This antibody Fv, a heavy chain (H:) paired with a light chain (L:), is aimed at a DUF86 domain-containing protein from Bacteroidota. Every structure and every outcome described here is computed, and none has been confirmed by experiment. Residues are numbered sequentially along each chain as shown, and a residue without a prefix belongs to the target.

Target sequence: MKPDITDFLEDILKYSEMARQVKETTSLDVLNSFSLESLALSKSLEVIGEAVKQIPETTRNNYPEIPWSQIARLRDKLIHHYWNTEMIRLIDIVENYLPDLERVVKQILEDLNAE

Starting design: VH: EVQLVESGGGLIQPGGSLRLSCAASGLTLNNPLMSWVRQAPGKGLEWVSVINNLGLTAYADSVKGRFTISRDNSKNTLYLQMNSLRAEDTAVYYCAREGLDSYSWGQGTLVTVSS VL: DIQMTQSPSSLSASVGDRVTITCQASQDISRFVNWYQQKPGKAPKLLIYDADFLQTGVPSRFSGSGSGTDFTFTISSLQPEDIATYYCQQHFVFPETFGQGTRLEIK

The two are predicted to dock like this:
């Protein structure tokens, strides 16, 4: 039995908060190196990418402002371990893409609960 | 929609310095990932540098130690400080905003390094 | 650094022809290749992102395919306005390197 979409939406929110907390509480030198913190950030974005793949196309089409396909592919980008290079992009994703994704996911959850 | 406008290009002697500016408008994301890309006359595109919202940078080997990318987020402006200029630095310099969902380019500014 | 080897360097074709341009990466870059069109005196324009996704507003005659190291860009039926230089770019890791370009001309 597949998990329902609510589980994937909640995973997105959970791992987005972890990614934000790691970015906010970790010095740039530690984050830009091979560390527990950089691995946690990478893993969080990987899980977010996997969860986004499970959201139906019909639902994603209601929010064309979100780059769903590119977010879903984060795992594929994260298979390379050049941490300083990857952190430049991963930090940009946390700062500039996760806030809108969180807002939309909260709206989707709210809509599902109102049914 | 994003608009990017470069300025500061011109004619300079070898060994000289120039500072390029890129004014960004229409950006709805905080502190986007920004790049410089150049194109020598009649030649292909060459990536030069990137900067993220926390000031992490990367440079092409051909410009390391001579060029410095920076940004002023309060003015929504990207800079490229070019020192120790060489004839091979002659190019149109494009400012670019790189996102998961887009890759926006300015119209470019010409830098000519010649005696 | 990842090198992108683009071929051919120039190409001449007739209106209506199918045009194919290839790009080879020096290492596995998954599907993280973009294709750009650049007309004389203009900035590059993104046509295809992530190997096969057509950018909004780009005509459907443009397409891309490939993964790993070998990538293909195709114009299914060449139009006169497609005269341009075309570039591939990897965006897997920095530096985000470009192919050498392919100049496309109409016979």
């Amino acid at each position: 039995m597949k998990p329902d979409i609510t589980d994937f939406l909640e995973d997105i929110l959970k791992y987005s908060e972890m990614a934000r907390q790691v970015k906010e509480t970790t010095s740039l030198d530690v984050l830009n190196s091979f560390s527990l913190e950089s691995l946690a950030l990478s893993k969080s974005l990987e899980v977010i990418g996997e969860a986004v793949k499970q959201i139906p196309e019909t639902t994603r089409n209601n929010y064309p402002e979100i780059p769903w396909s590119q977010i879903a592919r984060l795992r594929d980008k994260l298979i390379h371990h050049y941490w300083n290079t990857e952190m430049i992009r991963l930090i940009d994703i946390v700062e500039n893409y996760l806030p809108d994704l969180e807002r939309v996911v909260k709206q989707i959850l709210e809509d599902l609960n109102a049914e | 929609e994003v608009q990017l406008v470069e300025s500061g290009g011109g004619l300079i002697q070898p060994g000289g310095s120039l500072r390029l500016s890129c004014a960004a408008s229409g950006l709805t994301l905080n502190n986007p990932l920004m790049s410089w890309v150049r194109q020598a006359p009649g030649k292909g595109l060459e990536w030069v540098s990137v900067i993220n919202n926390l000031g992490l940078t990367a440079y092409a080997d051909s410009v390391k130690g001579r060029f410095t990318i920076s940004r002023d987020n309060s003015k929504n402006t990207l800079y490229l400080q070019m020192n120790s200029l060489r004839a091979e630095d002659t190019a149109v310099y494009y400012c670019a905003r790189e996102g998961l969902d887009s890759y926006s380019w300015g119209q470019g500014t010409l830098v000519t390094v010649s005696s | 650094d990842i090198q992108m080897t683009q071929s051919p360097s120039s190409l001449s074709a007739s209106v209506g022809d199918r045009v194919t341009i290839t790009c080879q990466a020096s290492q596995d870059i998954s599907r993280f290749v973009n294709w750009y069109q650049q007309k004389p005196g203009k900035a590059p324009k993104l046509l295809i992102y992530d190997a096969d996704f057509l950018q909004t507003g780009v005509p459907s005659r443009f397409s891309g395919s490939g993964s790993g190291t070998d990538f293909t860009f195709t114009i299914s039926s060449l139009q006169p306005e497609d005269i341009a230089t075309y570039y591939c770019q990897q965006h897997f890791v920095f530096p985000e390197t470009f192919g050498q370009g392919t100049r496309l001309e109409i016979k």

In its modelled pose, the starting design sits on a largely helical surface. Heavy-chain leucines and V50 cover a greasy patch around the target's L28, M87, I88 and I91, while H:L100 reaches P67, Q70, I93 and Y97. The light chain faces a basic stretch: L:D50 pairs with the target's R73 and L:E96 with its R89, which H:E98 also engages. Each design below changes one residue of the template, meaning the best design so far, which at first is the starting design.

## Isoleucine at H:29

The mutation is L to I at position H:29, in the first heavy-chain loop (CDR-H1). The leucine only grazes the target's N96 and Y97. Does a branched side chain of similar size change the ranking?

Result: The design comes out level with the template in the prediction, and the template stays. I29 sits more firmly against N96 and Y97, but swapping one greasy residue for another probably changes little at this edge.

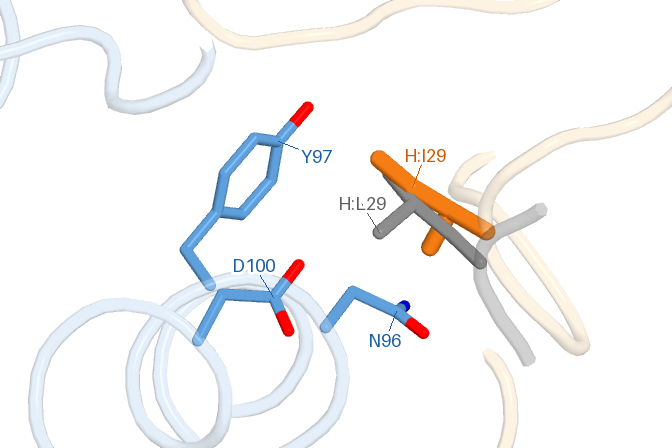
L to I at position H:29, with the old side chain in gray, the new one in orange and the target's N96, Y97 and D100 in blue. Each close-up shows one of several predicted models, with close polar atoms joined by dashes; the text follows the consensus of the predictions, so the two can differ.

## Tyrosine at L:27

The mutation is Q to Y at position L:27, in CDR-L1, where the glutamine makes slight contact with the target's H80. Can an aromatic ring find more to hold?

Result: In silico, the two designs are about equal, so the template is kept. Y27 has no lasting contact with the target, which probably explains why the larger ring adds nothing.

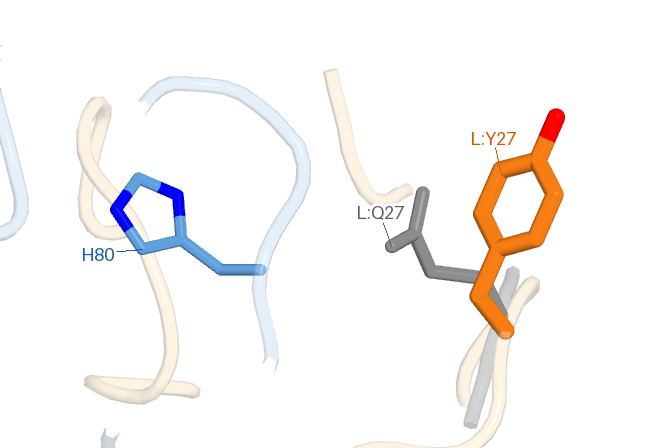
Q to Y at position L:27, near the target's H80.

## Isoleucine at H:32

The mutation is P to I at position H:32, in CDR-H1. The proline lies near the target's D92 and N96 with only light contact. Is it replaceable?

Result: This design comes out behind in the prediction, and the template is unchanged. I32 has the same light contacts, so they do not explain the drop. One possibility is that the loop misses proline's rigidity.

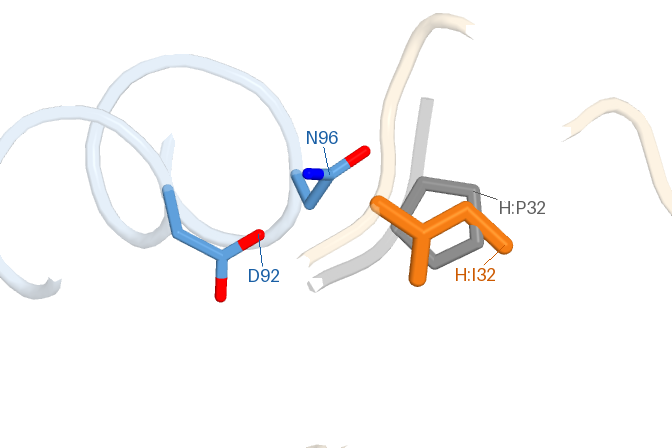
P to I at position H:32, with the target's D92 and N96.

## Leucine at L:92

The mutation is F to L at position L:92, in CDR-L3. The phenylalanine rests against the target's K77 and H80. Is the aromatic ring needed, or will any greasy side chain do?

Result: The prediction separates the designs hardly at all, and the template stays. L92 keeps both contacts and adds H81, while neighboring L:H91 loses a hydrogen bond to K77. The gain and the loss may offset each other.

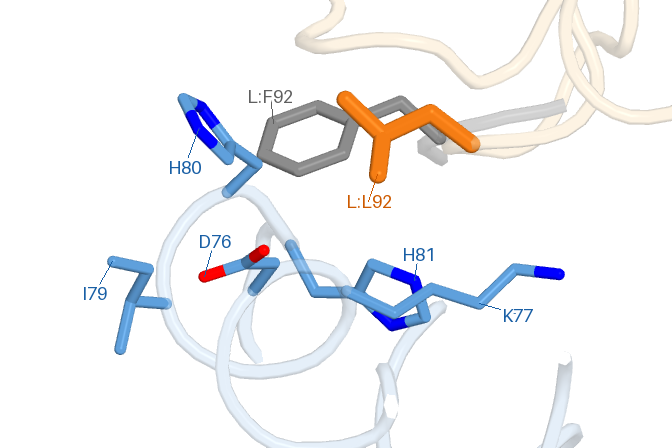
F to L at position L:92, with the target's D76, K77, I79, H80 and H81.

## Isoleucine at H:100

The mutation is L to I at position H:100, in CDR-H3. The leucine packs against the target's P67, Q70, I93 and Y97, and its backbone hydrogen-bonds to Y97. Does the same greasy character in a different shape serve as well?

Result: The design underperforms the template in silico and is not carried forward. I100 keeps the backbone bond and most of the packing but loses I93, so the branched shape probably fills this site less well.

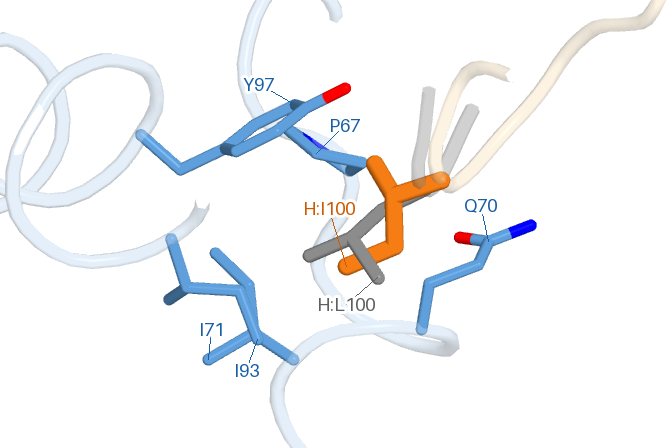
L to I at position H:100, with the target's P67, Q70, I71, I93 and Y97.

## Tyrosine at H:30

The mutation is N to Y at position H:30, in CDR-H1. The asparagine's backbone hydrogen-bonds to the target's N96. What happens when a large aromatic side chain takes its place?

Result: The outcome is a near tie in the prediction, and the template remains. The backbone bond is gone, leaving Y30 in slight contact with E95 and N96. That bond is probably not decisive by itself.

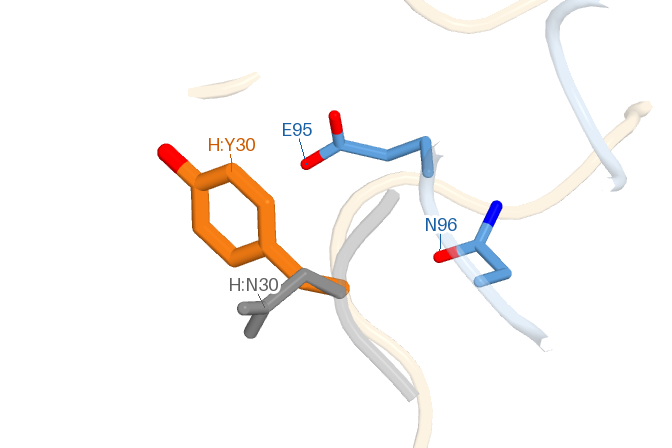
N to Y at position H:30, with the target's E95 and N96.

## Serine at H:30

The mutation is N to S at position H:30, the same site in the same template, where the asparagine's backbone bonds to the target's N96. Does a small polar residue do better?

Result: Again the design draws level in silico, and the template is kept. S30 also loses the backbone bond and only brushes N96, which fits the idea that this site carries little weight.

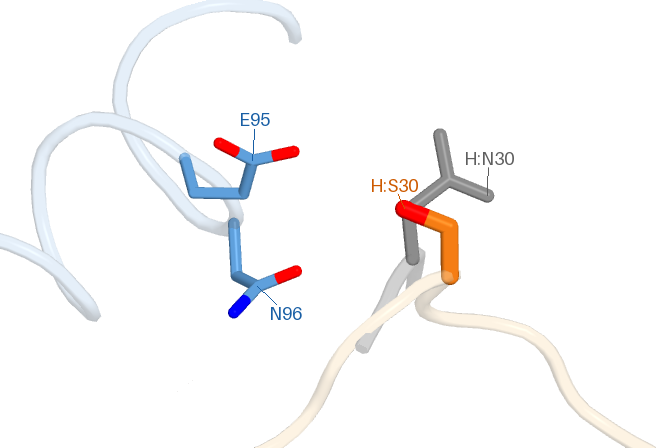
N to S at position H:30, with the target's E95 and N96.

## Threonine at H:53

The mutation is N to T at position H:53, in CDR-H2. The asparagine packs against the target's E95. Will another compact polar side chain matter?

Result: No real difference appears in the prediction, and the template stays. T53 holds the same contact with E95, as might be expected when one small, uncharged polar residue replaces another.

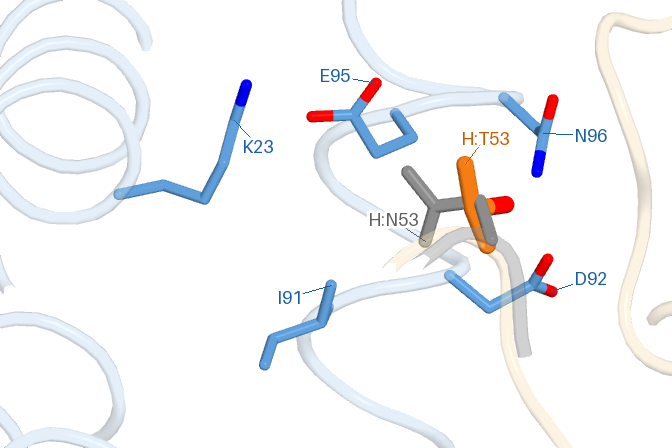
N to T at position H:53, with the target's K23, I91, D92, E95 and N96.

## Arginine at H:100

The mutation is L to R at position H:100. As before, the leucine packs on the target's P67, Q70, I93 and Y97, with a backbone bond to Y97. Can a long, charged side chain earn its place here?

Result: This design comes out behind in the prediction, and the template holds. R100 forms a salt bridge with D100, bonds to the backbone of E65 and still packs on Y97, and its own backbone now bonds to Q70. However, contacts with P67 and I93 disappear, as does the backbone bond from H:L33 to D92. The new polar contacts probably do not repay the lost greasy packing.

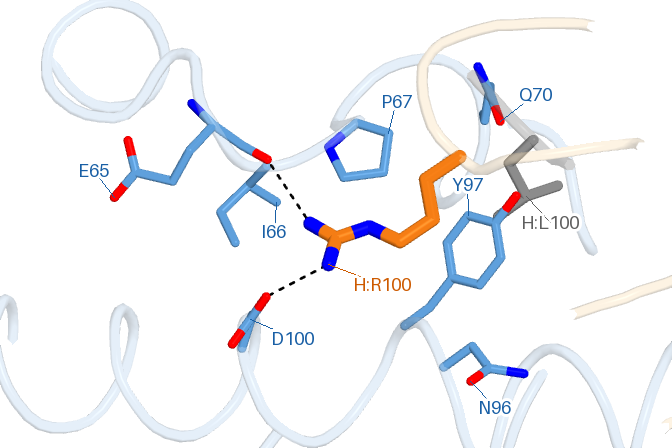
L to R at position H:100, with the old binder laid onto the new pose and the target's E65, I66, P67, Q70, N96, Y97 and D100 drawn.

## Phenylalanine at H:29

The mutation is L to F at position H:29, where the leucine touches the target's N96 and Y97 only lightly. Does a larger, aromatic side chain gain a foothold?

Result: The design ranks about even with the template in silico, so nothing is carried forward. F29 has no steady contact of its own, though L:V93 now packs on H81. Size alone does not seem to help here.

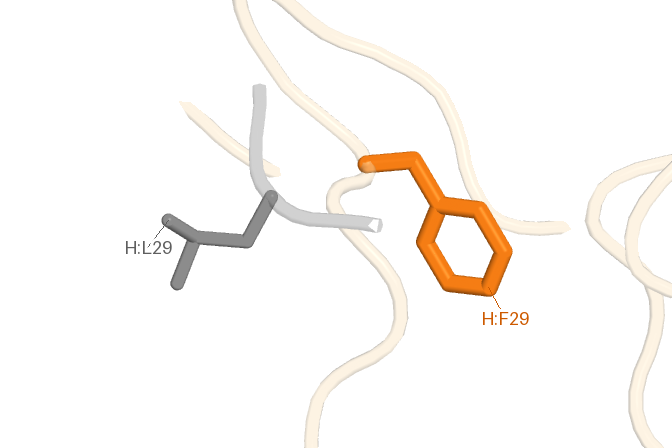
L to F at position H:29, with the old binder laid onto the new pose and no target residue close enough to be drawn.

## Glycine at H:53

The mutation is N to G at position H:53, where the asparagine packs on the target's E95. What if the side chain is removed altogether?

Result: The design comes out ahead in the prediction and becomes the new template. G53 barely meets E95, but H:L54 now packs there. Elsewhere, H:L100 loses its backbone bond to Y97 and H:D101 its contact with P67. The contacts do not clearly account for the gain, though glycine's flexibility may let the loop settle better.

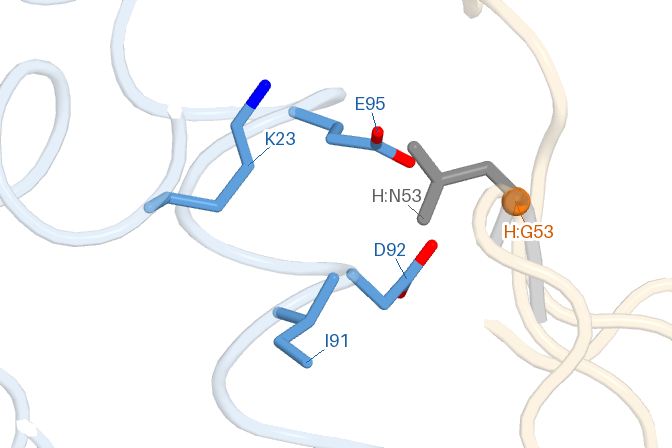
N to G at position H:53, with the target's K23, I91, D92 and E95.

## Lysine at L:49

The mutation is Y to K at position L:49, a framework residue beside CDR-L2, made in the template with H:G53. The tyrosine lightly touches the target's Q70 and R73. Is a positive charge tolerable near a basic patch?

Result: This design outperforms the template in silico and replaces it. K49 itself has no steady contact. Across the interface, H:R97 gains a salt bridge with D92 and H:L33 packs on I88, while H:L54 loses K23 and E95. Why lysine should bring this about is not clear from the contacts.

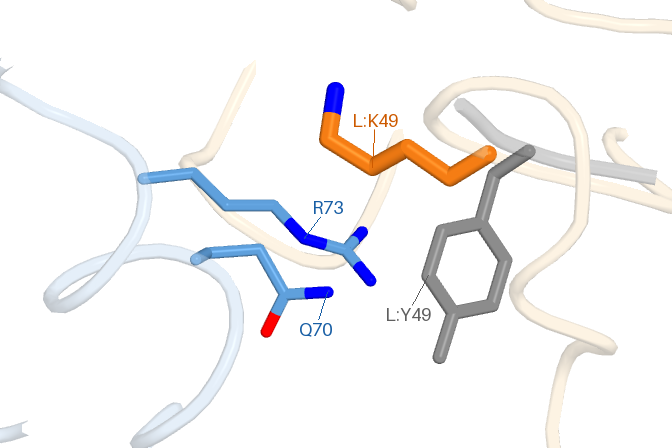
Y to K at position L:49, with the target's Q70 and R73.

## Glutamate at L:93

The mutation is V to E at position L:93, in CDR-L3. In the current template the valine has no steady contact with the target. Does an acidic side chain find a partner?

Result: The two designs are predicted to be on a par, and the template stays. E93 packs on H81, and L:F32 gains contact with R73. These additions are probably too modest to shift the ranking.

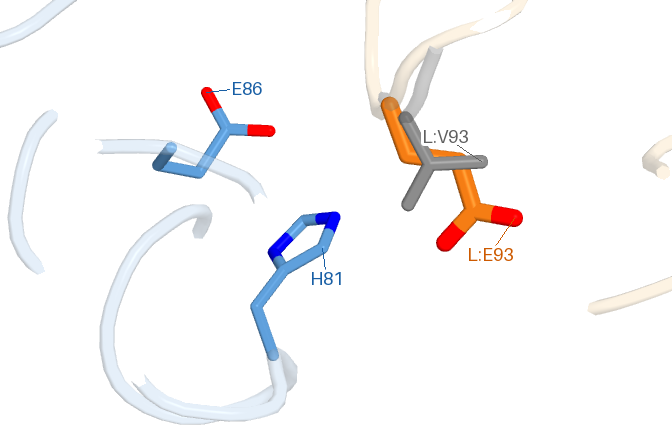
V to E at position L:93, with the target's H81 and E86.

## Lysine at H:29

The mutation is L to K at position H:29, where the leucine now packs on the target's N96. Acidic D100 is nearby. Can a lysine exploit it?

Result: The design only matches the template in the prediction, which is therefore kept. K29 does form a salt bridge with D100 and bonds to the backbone of N96. Meanwhile, H:R97 loses its salt bridge with D92 and its hydrogen bond to Y97, so one set of polar contacts may simply be traded for another.

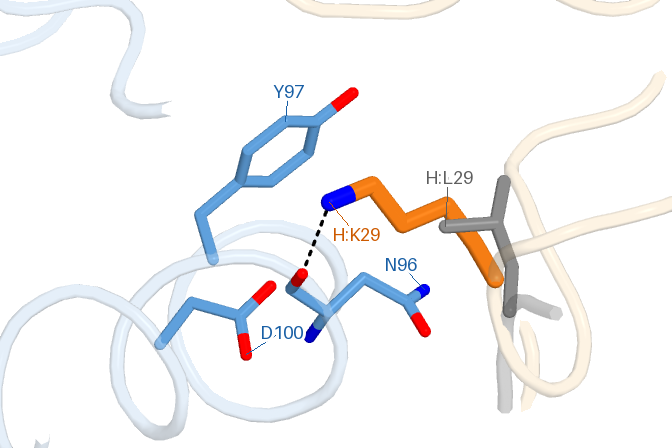
L to K at position H:29, with the target's N96, Y97 and D100.

## Proline at H:99

The mutation is G to P at position H:99, in CDR-H3, where the glycine hardly contacts the target's Y97. Can this loop accept a rigid residue?

Result: The design underperforms in silico, and the template is retained. P99 touches Y97 just as lightly, but H:R97 loses its salt bridge with D92 and H:L33 its packing on I88. New contacts from H:N31 and H:L54 do not make up for this. Proline's stiffness probably disturbs the loop.

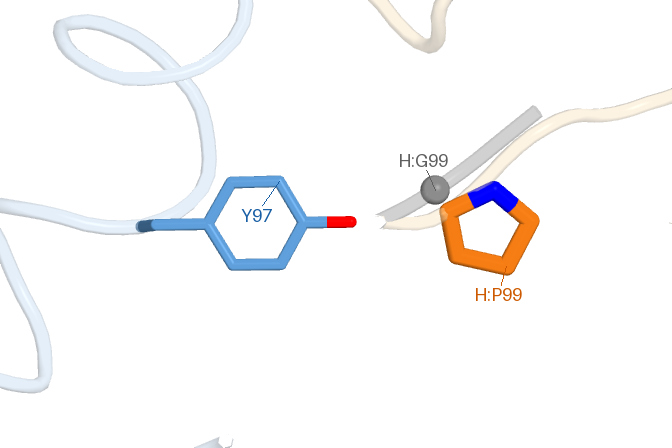
G to P at position H:99, with the target's Y97.

## Threonine at L:32

The mutation is F to T at position L:32, in CDR-L1. The phenylalanine packs on the target's D76 and K77. Is a small polar side chain a better match for these charged neighbors?

Result: The prediction calls it even, and the template stays. T32 keeps only the packing on K77. H:L100 gains I71 and L:D50 gains a backbone bond to R73, but L:H91 loses its backbone bond to K77. Threonine probably offers too little direct contact to stand out.

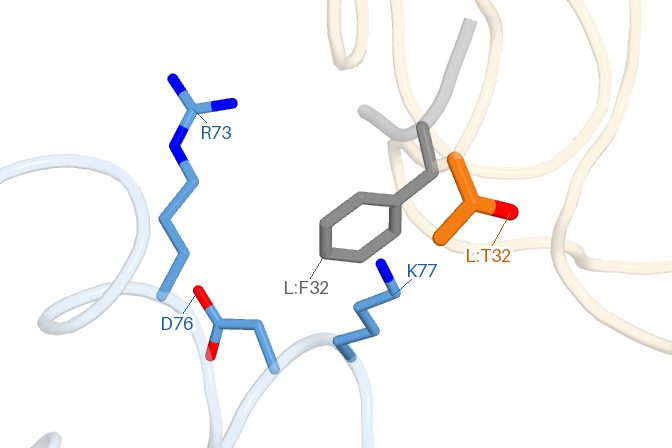
F to T at position L:32, with the target's R73, D76 and K77.

## Asparagine at L:32

The mutation is F to N at position L:32, in the same template, so the phenylalanine again packs on the target's D76 and K77. Does a different polar side chain fare any differently?

Result: This design comes out ahead in the prediction and becomes the template. N32 hydrogen-bonds to K77 and to the backbone of D76, and H:L100 now packs on I71 and L74. L:H91 gives up its bonds to K77. Asparagine's polar side chain probably suits this spot because it makes hydrogen bonds that threonine does not.

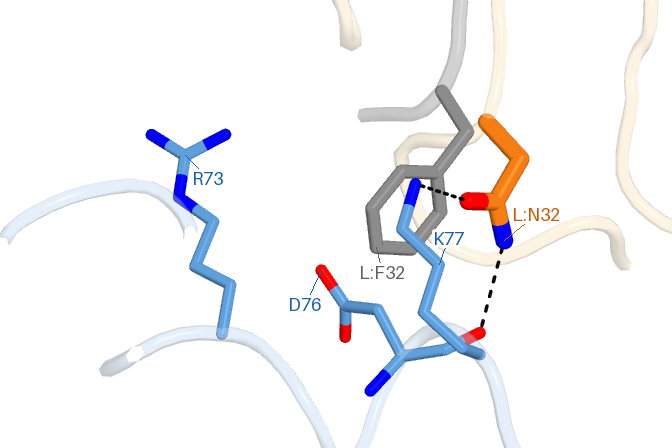
F to N at position L:32, with the target's R73, D76 and K77.

## Glutamine at H:30

The mutation is N to Q at position H:30, where the asparagine's backbone bonds to the target's N96. Does a longer side chain of the same chemical type add anything?

Result: The design finishes level in silico, leaving the template in place. Q30 preserves the backbone bond and adds no other contact, which is probably why the ranking hardly moves.

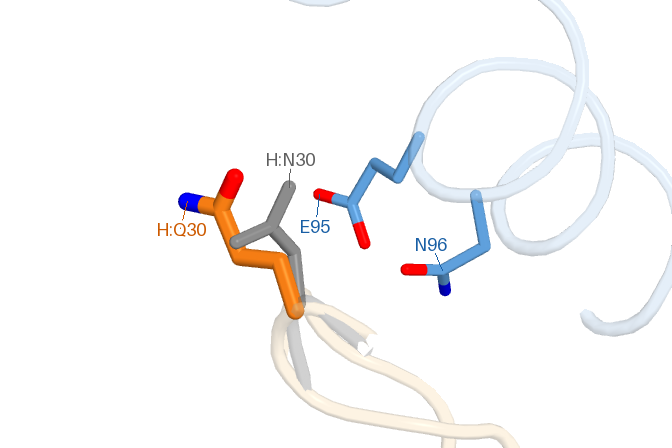
N to Q at position H:30, with the target's E95 and N96.

## What this target wants from a binder

The best design overall combines G at H:53, K at L:49 and N at L:32. It is predicted to rank far ahead of the starting design.

Final design: VH: EVQLVESGGGLIQPGGSLRLSCAASGLTLNNPLMSWVRQAPGKGLEWVSVINGLGLTAYADSVKGRFTISRDNSKNTLYLQMNSLRAEDTAVYYCAREGLDSYSWGQGTLVTVSS VL: DIQMTQSPSSLSASVGDRVTITCQASQDISRNVNWYQQKPGKAPKLLIKDADFLQTGVPSRFSGSGSGTDFTFTISSLQPEDIATYYCQQHFVFPETFGQGTRLEIK

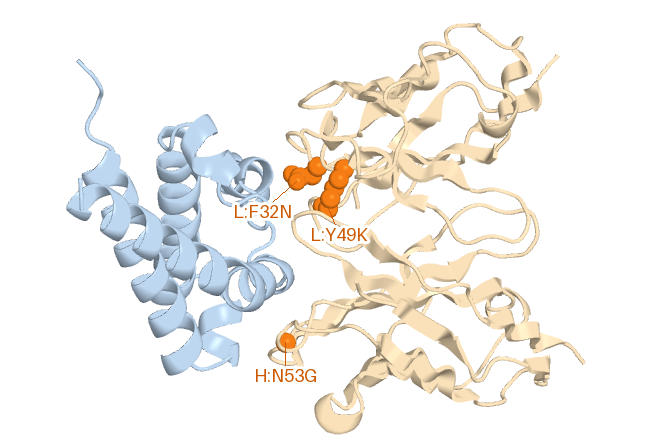
The whole final complex, with the target in pale blue, the binder in pale orange and the side chains that differ from the start as orange spheres.

The predictions favor a greasy heavy-chain core. H:L33, H:V50, H:L54 and H:L56 cover the target's L28, M87, I88 and I91, though none of these four is tested by mutation. H:100 is tested, and it favors leucine: both isoleucine and arginine fall behind.

Around that core, charges should be matched. In the final model, acids at H:98 and L:96 meet the target's R89, L:D50 meets K77, L:D52 meets R73, and H:R97 meets D92. At L:32, asparagine is favored over phenylalanine and threonine, probably for its hydrogen bonds to D76 and K77.

Loop shape appears to matter too. Glycine is favored at H:53, where threonine only equals asparagine. The predictions advise against proline at H:99 and against replacing the proline at H:32 with isoleucine. Lysine at L:49 is favored despite the basic residues nearby, for reasons the contacts leave open.

Positions H:29 and H:30 tolerate every change tried, and the single changes at L:27, L:92 and L:93 are also neutral, so these sites seem less promising places to look for large predicted gains.